Researcher: The target is a bacterial PIN domain-containing protein, with this sequence: MVIKELRGKTAGLATMIFIYHLEDHPKYVAATEKLFDGIEHGSCRAVTSILTLIELLIKPKREGNLIAVSDYRDLILTFPNLTVMDVDLRVSDIASDLRARYKIRMPDAIQLATAMTGGAQHFITNDDGLKKVKDINIILLDEFPLP

The starting minibinder is: DQDARIDALLAAIEEALRDLPDPELRRRFTERFRDLSSRVEEAKRGLGQQTGRAAQRMLAQQLLRELQAAIQ

Here is the predicted structure of the unmutated complex.
Amino acid sequence: MVIKELRGKTAGLATMIFIYHLEDHPKYVAATEKLFDGIEHGSCRAVTSILTLIELLIKPKREGNLIAVSDYRDLILTFPNLTVMDVDLRVSDIASDLRARYKIRMPDAIQLATAMTGGAQHFITNDDGLKKVKDINIILLDEFPLP
Amino acid sequence: DQDARIDALLAAIEEALRDLPDPELRRRFTERFRDLSSRVEEAKRGLGQQTGRAAQRMLAQQLLRELQAAIQ
Repeated sequence: MVIKELRGKTAGLATMIFIYHLEDHPKYVAATEKLFDGIEHGSCRAVTSILTLIELLIKPKREGNLIAVSDYRDLILTFPNLTVMDVDLRVSDIASDLRARYKIRMPDAIQLATAMTGGAQHFITNDDGLKKVKDINIILLDEFPLP
Repeated sequence: DQDARIDALLAAIEEALRDLPDPELRRRFTERFRDLSSRVEEAKRGLGQQTGRAAQRMLAQQLLRELQAAIQ
């Protein structure tokens, strides 16, 4: 069951959400499975930055795993109810503002700005340090119900 | 379990292939199905360059969605 707070809403997704899911992370894959099942079936919508794709492809490219490179690109770009957004002028303006106010890392600022530009009410991450950001509701993977 | 979910999706894909009337399109989807099935079997044995089980389920679901759209 998808988390109750996400039903009917849009969530921004940090890069590590995708990495944990696609690599079967032993601690988090149960939570990411519920999340992606909910997105796939339309219980919620998701947005993420094109930066997610950049970061996701680094490891398989470094390992020469061309099958994973192709698979991950296709999956992310065609997944139902998931929007991959460019870093345009609007995202850039919001990201710089977030970084100036909260002193968060630039990739985090870009992902948060993407979520806000994409109309997300929630941002899902594994980084407890982002809880200080008040502009959007931060949900940690550790907050997902255990099976 | 994840293996059971993947196997069910592969079976659904195989059945849906029979409903695809265009022989050239059926051939293309069959090639994709056989490739995915082979990689799933290799992963079960711990062989080859693998993606995780969650990724394989997503790939199978994607193939089924594309096939169903092509039938319509």

Modeller: All the structures and binding effects here are computed predictions, not measurements.

Researcher: I only have budget for variants that improve binding. Does R to V at position 39 of the binder qualify?

Modeller: It doesn't; predicted binding is flat. R39, in helix 2, lies against the target's I67 and forms a salt bridge with its D71. The short, uncharged valine keeps neither contact. Binder Q62 picks up the target's L75 and D74 backbone, which may compensate. The starting sequence remains the working design.

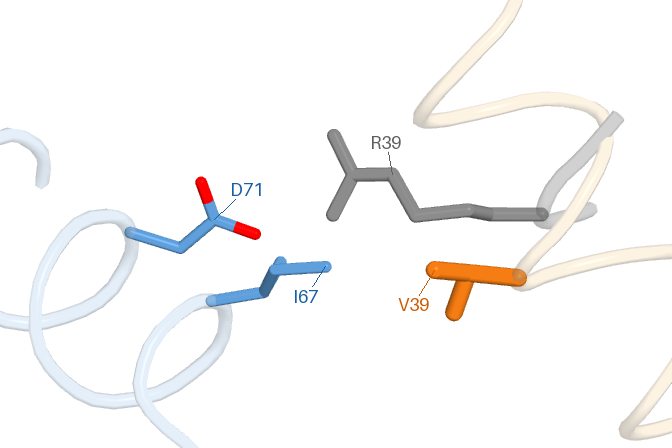
R to V at position 39 near target I67 and D71, with the old side chain gray, the new one orange and target residues blue. Each close-up shows one of several predicted models, with close polar atoms joined by dashes; the text follows the consensus of the predictions, so the two can differ.

Researcher: Does R to I at position 39 make this a better binder?

Modeller: No, it's predicted to be about the same. Isoleucine only grazes the target's I67 and D71, while small gains and losses appear elsewhere. The arginine's salt bridge seems dispensable in this pose, though replacing it gains nothing, so R39 stays.

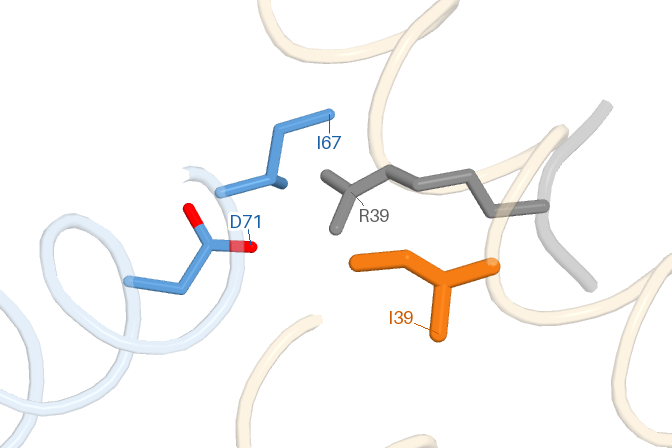
R to I at position 39, with target I67 and D71.

Researcher: Is binding preserved, improved or reduced following A to L at position 55?

Modeller: Greatly reduced, in the prediction. A55, in helix 3, sits against the target's L22. With leucine, the binder has no reliable placement, so there are no new contacts to read. I infer that the space fits a methyl group but little more.

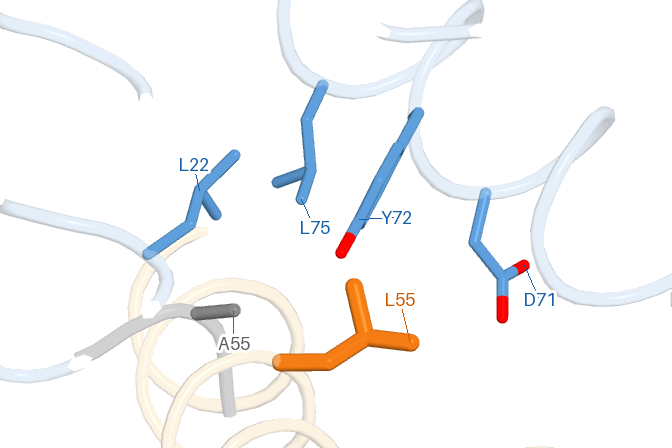
A to L at position 55, with target L22, D71, Y72 and L75.

Researcher: Does pairing Q to I at position 2 with A to L at position 55 favour binding or disfavour it?

Modeller: It strongly disfavours predicted binding. Isoleucine cannot make the hydrogen bond that Q2, in helix 1, offers the target's E33, and again no convincing complex emerges. Leucine 55 was very damaging alone, so this says little about position 2.

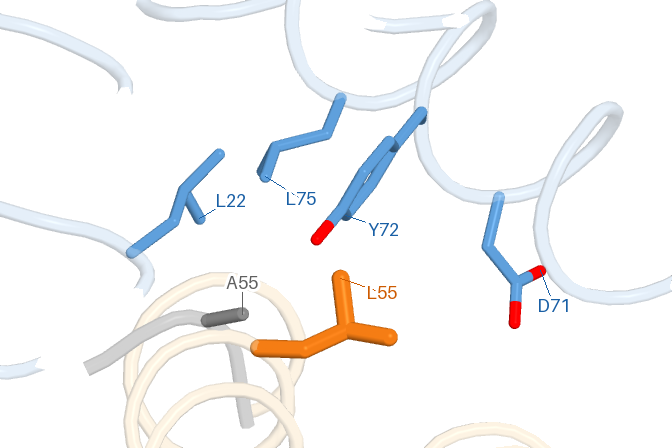
A to L at position 55 in the double variant, with target L22, D71, Y72 and L75.

Researcher: Is R to K at position 65 deleterious?

Modeller: Yes, it's predicted to be. R65, in helix 3, forms a salt bridge with the target's E40 and rests on its P80. Lysine keeps the charge, yet leaves the pose uncertain. Arginine's longer reach and broad, hydrogen-bonding tip may be what matter.

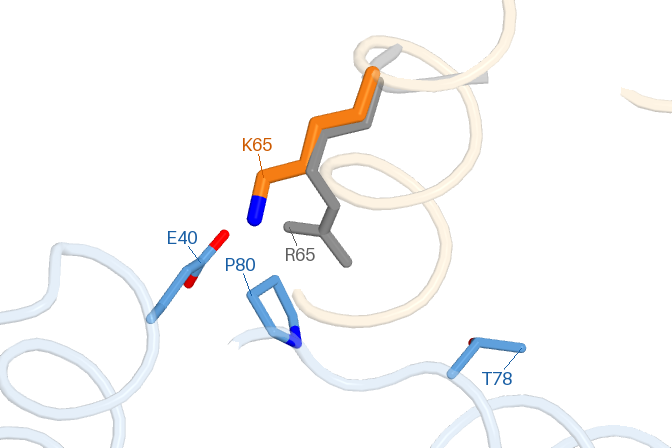
R to K at position 65, laid onto the earlier design's pose, with target E40, T78 and P80.

Researcher: Does Q to Y at position 2 qualify for my budget?

Modeller: It qualifies; predicted binding goes up. Tyrosine keeps glutamine's hydrogen bond to the target's E33 and also packs against that residue. A ring with a polar tip can do both jobs, which plausibly explains the gain, even though binder T51 loses touch with target A68. Y2 enters the working design.

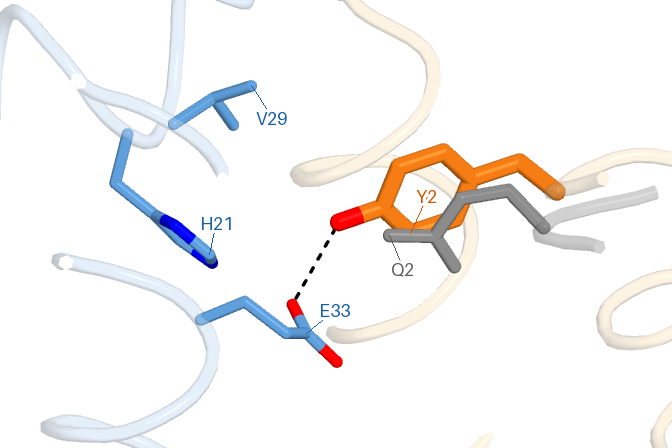
Q to Y at position 2, with target H21, V29 and E33.

Researcher: Does Q to S at position 49 make it a better binder?

Modeller: Yes, the prediction says it does. Q49, in the loop before helix 3, leans on the target's N65, whereas serine only brushes N65 and E63. The whole binder shifts: its R39 gains a salt bridge to target D74, its E42 meets I67, and its T51 hydrogen-bonds to E63. Meanwhile, binder Y2 and R5 let go of target E33. The benefit probably comes from this repositioning, which a smaller side chain may allow. The working design now carries Y2 and S49.

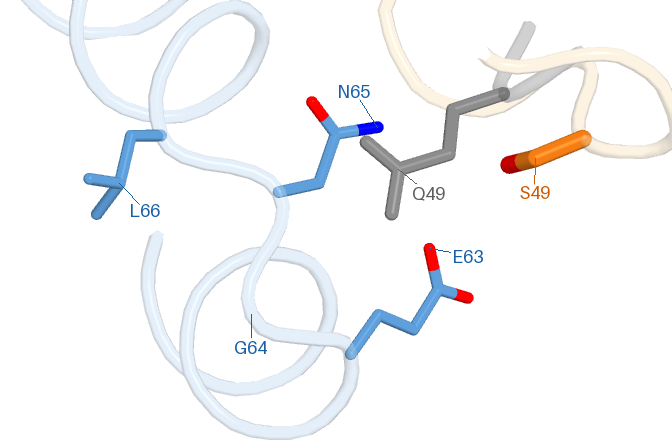
Q to S at position 49, with target E63, G64, N65 and L66.

Researcher: Is binding preserved, improved or reduced with L to Y at position 59 plus R to Y at position 65?

Modeller: Sharply reduced, as modelled, with no dependable pose. In the working design, helix 3 places L59 against the target's D71, D74 and L75, while R65 pairs with its D37 and E40 and hydrogen-bonds to H41. Tyrosine could crowd the first site and removes the positive charge from the second, but I can't separate those effects.

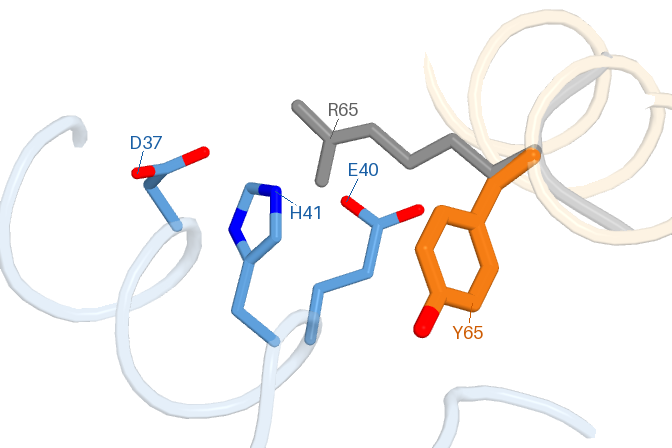
R to Y at position 65, laid onto the earlier design's pose, with target D37, E40 and H41.

Researcher: Does V to Y at position 40 favour binding or disfavour it?

Modeller: It's predicted to disfavour it heavily. Neither residue at this helix 2 position makes lasting contact with the target. Yet the binder moves, regaining target E33 and losing the links to D74, I67 and E63 that came with S49. Perhaps the large ring disturbs the binder's own packing and so changes how it sits.

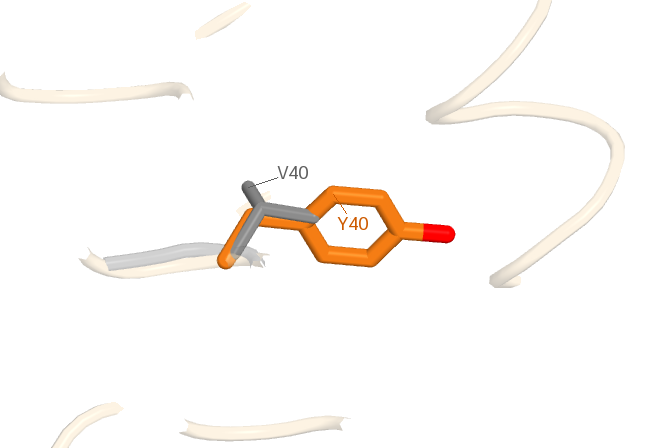
V to Y at position 40, with the old binder laid onto the new pose and no target residue close enough to draw.

Researcher: Is A to G at position 43 deleterious?

Modeller: Yes, predicted binding falls. A43, in helix 2, lightly touches the target's I67 and glycine doesn't. Binder Q62 also loses its hydrogen bond to the target's T78 backbone. These are small changes, so glycine's tendency to loosen a helix may contribute.

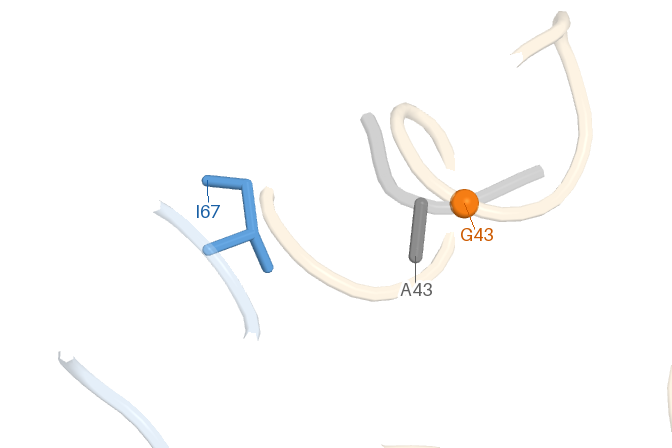
A to G at position 43, with target I67.

Researcher: Would A to N at position 54 with M to K at position 58 earn a place in the budget?

Modeller: It wouldn't; predicted binding goes down. Both sit in helix 3. A54 packs against the target's L22, while asparagine hydrogen-bonds to the L22 backbone and D24. Lysine gains salt bridges to target D24 and E33 and keeps methionine's contacts with H21 and L75, but loses F36 and F79. New polar contacts may not repay the loss of that hydrophobic packing, though neither mutation appears alone.

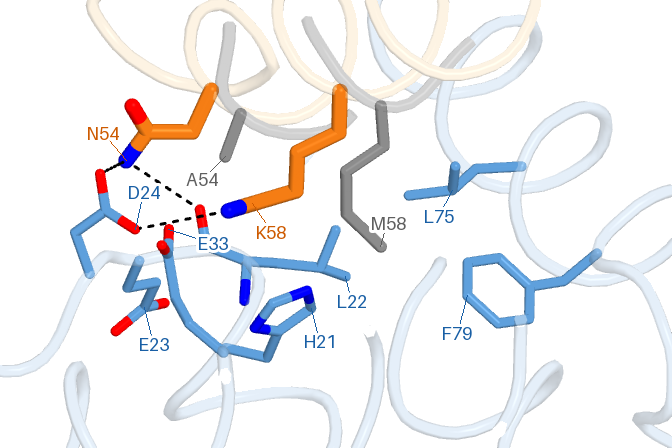
A to N at position 54 and M to K at position 58, with target H21, L22, D24, E33, L75 and F79.

Researcher: Does Q to N at position 62 make a better binder?

Modeller: No, a much worse one by prediction. Q62, in helix 3, hydrogen-bonds to the target's T78 side chain and backbone, and touches P80. Asparagine, a carbon shorter, keeps the side-chain bond but gives up the backbone and P80, settling against L75. The binder shifts and loses its links to target D74, I67 and E63. A short polar group seems a poor fit here.

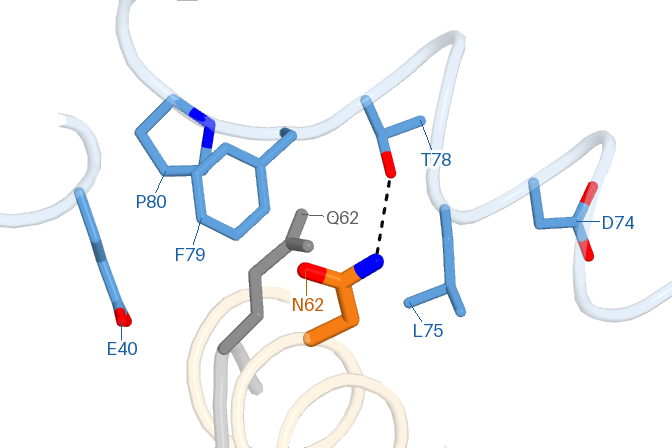
Q to N at position 62, with target L75, T78, F79 and P80.

Researcher: Is binding preserved, improved or reduced following A to M at position 54 and Q to P at position 62?

Modeller: The computed binding is greatly reduced. Methionine adds the target's H21 to alanine's contact with L22. Proline lies against target E40 and P80, without the hydrogen bonds to T78. Proline lacks a backbone NH and tends to disrupt helices, so I suspect it, but methionine could share the blame.

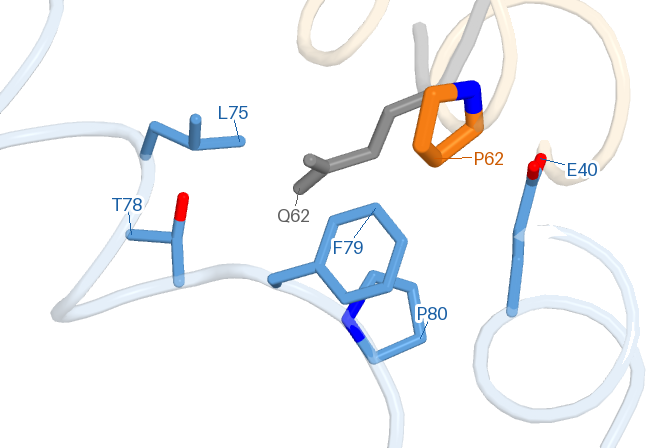
Q to P at position 62, with target E40, T78, F79 and P80.

Researcher: Does Q to K at position 62 favour binding or disfavour it?

Modeller: Neither, it seems from the prediction. Lysine trades the hydrogen bonds to target T78 for packing there and a salt bridge with D74. The pose shifts, and binder R39, E42 and T51 lose contacts much as they do with N62. This time, though, binder R5 pairs with target E33 and D37. The new salt bridges may balance the losses. Q62 stays.

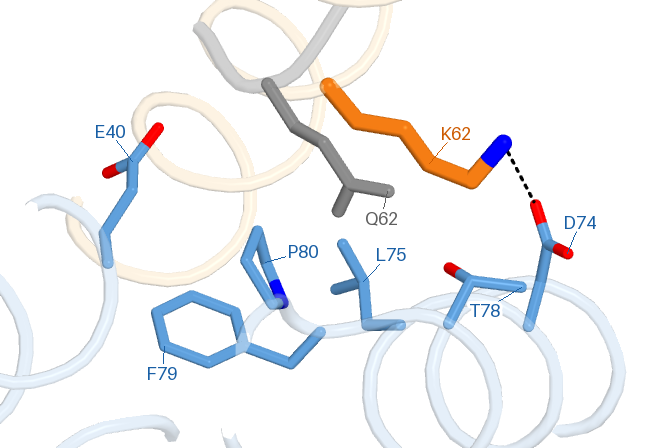
Q to K at position 62, with target D74, T78 and P80.

Researcher: Is A to Q at position 54 together with Q to V at position 62 deleterious?

Modeller: No; it is predicted to be advantageous. Where alanine touches only the target's L22, glutamine packs on H21 and L22 and hydrogen-bonds to D24. Valine gives up the hydrogen bonds to T78 and nestles against target E40, F79 and P80. Glutamine appears to suit a partly polar site and valine a largely nonpolar one, but I can't divide the credit. Both join Y2 and S49 in the working design.

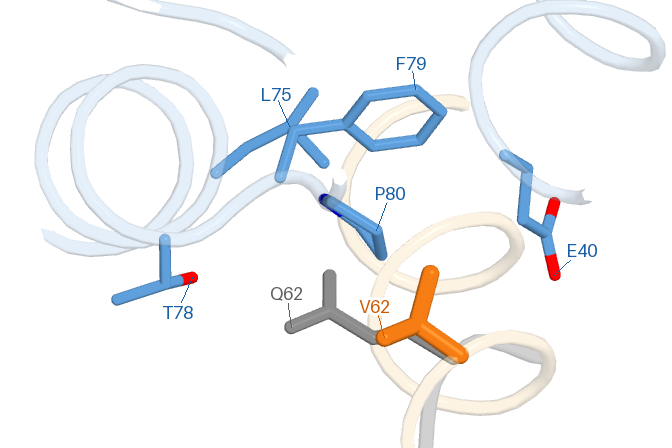
Q to V at position 62, with target E40, T78, F79 and P80.

Researcher: Does T to D at position 51 qualify for the budget?

Modeller: It doesn't; expected binding goes down. T51, in the loop, rests on the target's P60 and hydrogen-bonds to its E63. Aspartate makes only glancing contacts, and binder S49 also loses a hydrogen bond it now makes to E63. Replacing a hydroxyl with a negative charge beside a glutamate probably pushes the loop away.

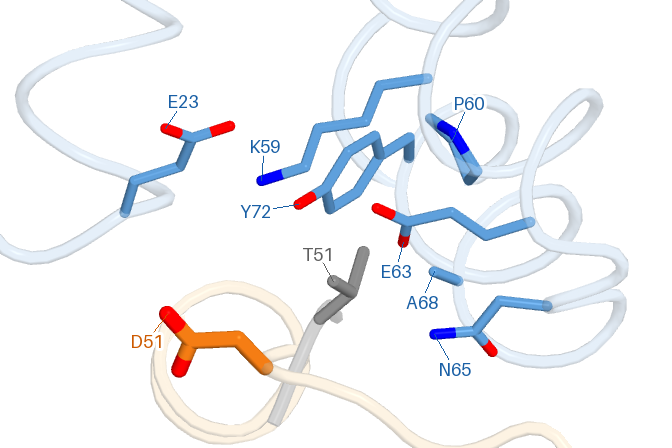
T to D at position 51, with target E23, P60, E63, N65 and Y72.

Researcher: Do R to L at position 39 and G to N at position 52 make a better binder?

Modeller: No, a far worse one, according to the prediction. Leucine loses R39's salt bridges to the target's D71 and D74 and only skims I67. In the loop, asparagine presses on target A68, which glycine hardly touches, and binder S49 and T51 both release E63. Since R39 was replaceable in the starting pose, either it matters more now or the loop needs glycine's flexibility. This pair can't distinguish the two.

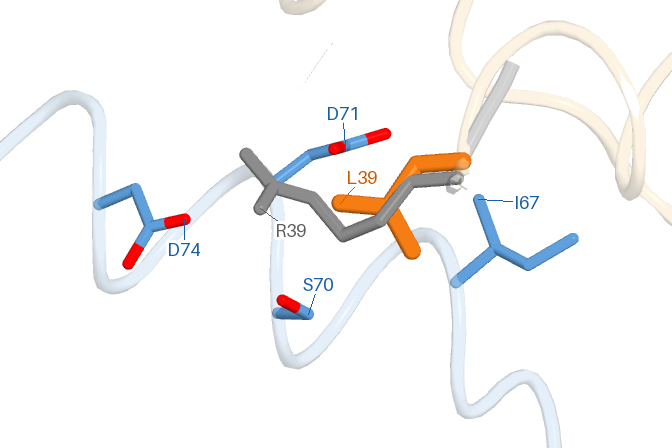
R to L at position 39, with target I67, S70, D71 and D74.

Researcher: Is binding preserved, improved or reduced following Q to L at position 54?

Modeller: It's predicted to be much reduced, and the binder no longer finds a trustworthy pose. Leucine cannot reproduce glutamine's hydrogen bond to the target's D24, and its branched shape may fit poorly against H21 and L22. Alanine is tolerated in earlier designs, so the missing bond may not be the whole story.

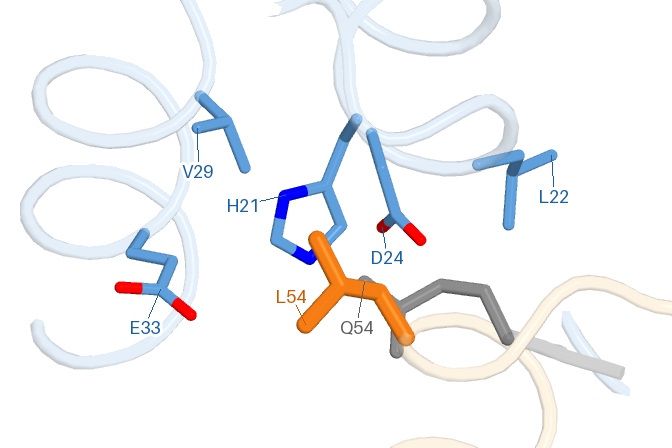
Q to L at position 54, with target H21, L22 and D24.

Researcher: Does A to K at position 55 favour binding or disfavour it?

Modeller: It strongly disfavours it in the model. A55 now tucks against the target's D71 and Y72. Lysine might be expected to pair with D71, but no credible complex forms. Leucine fares similarly here despite its different chemistry, which points to size as the problem.

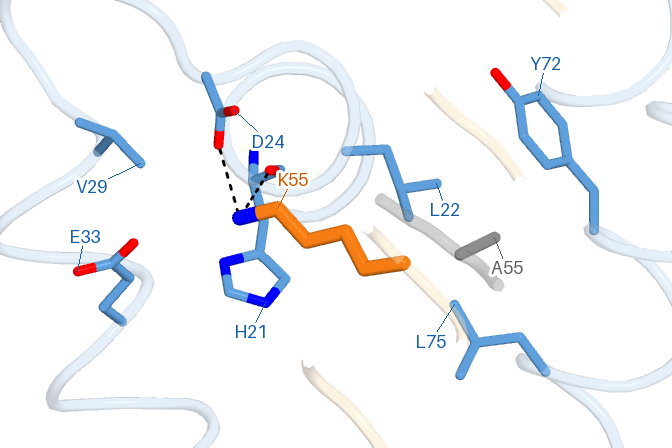
A to K at position 55, with target L22, D24, Y72 and L75.

Researcher: Which design is best overall?

Modeller: The one with Q to Y at position 2, Q to S at position 49, A to Q at position 54 and Q to V at position 62. It is predicted to bind far better than the start, with a confidently modelled interface. Its sequence is: DYDARIDALLAAIEEALRDLPDPELRRRFTERFRDLSSRVEEAKRGLGSQTGRQAQRMLAQVLLRELQAAIQ

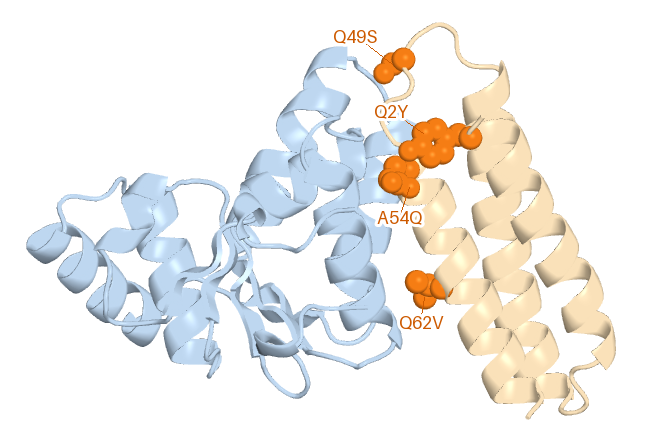
The final complex, with the target pale blue, the binder pale orange and the side chains that differ from the start as orange spheres.

Researcher: So what does this target want from a binder?

Modeller: The predictions favour an interface carried by helix 3, with nonpolar side chains in the middle: binder M58 against target H21, F36, L75 and F79, L59 against L75, and V62 against F79 and P80. Position 55 does best as a small alanine.

Around these, they favour polar groups that reach the target's acidic residues. Binder Q54 and Y2 both hydrogen-bond to D24 in the final pose, R65 meets E40, and R39 pairs with D71 and D74, although it is replaceable in the starting pose. In the loop, the small hydroxyl-bearing S49 and T51 hold the target's E63.

They argue against bulk at binder positions 40 and 55, a negative charge at 51, leucine at 54, asparagine at 62 and even the conservative lysine at 65. Glycine or proline within the helices, and trading M58's packing for salt bridges, also look unpromising, though the evidence on proline and M58 comes only from paired mutations.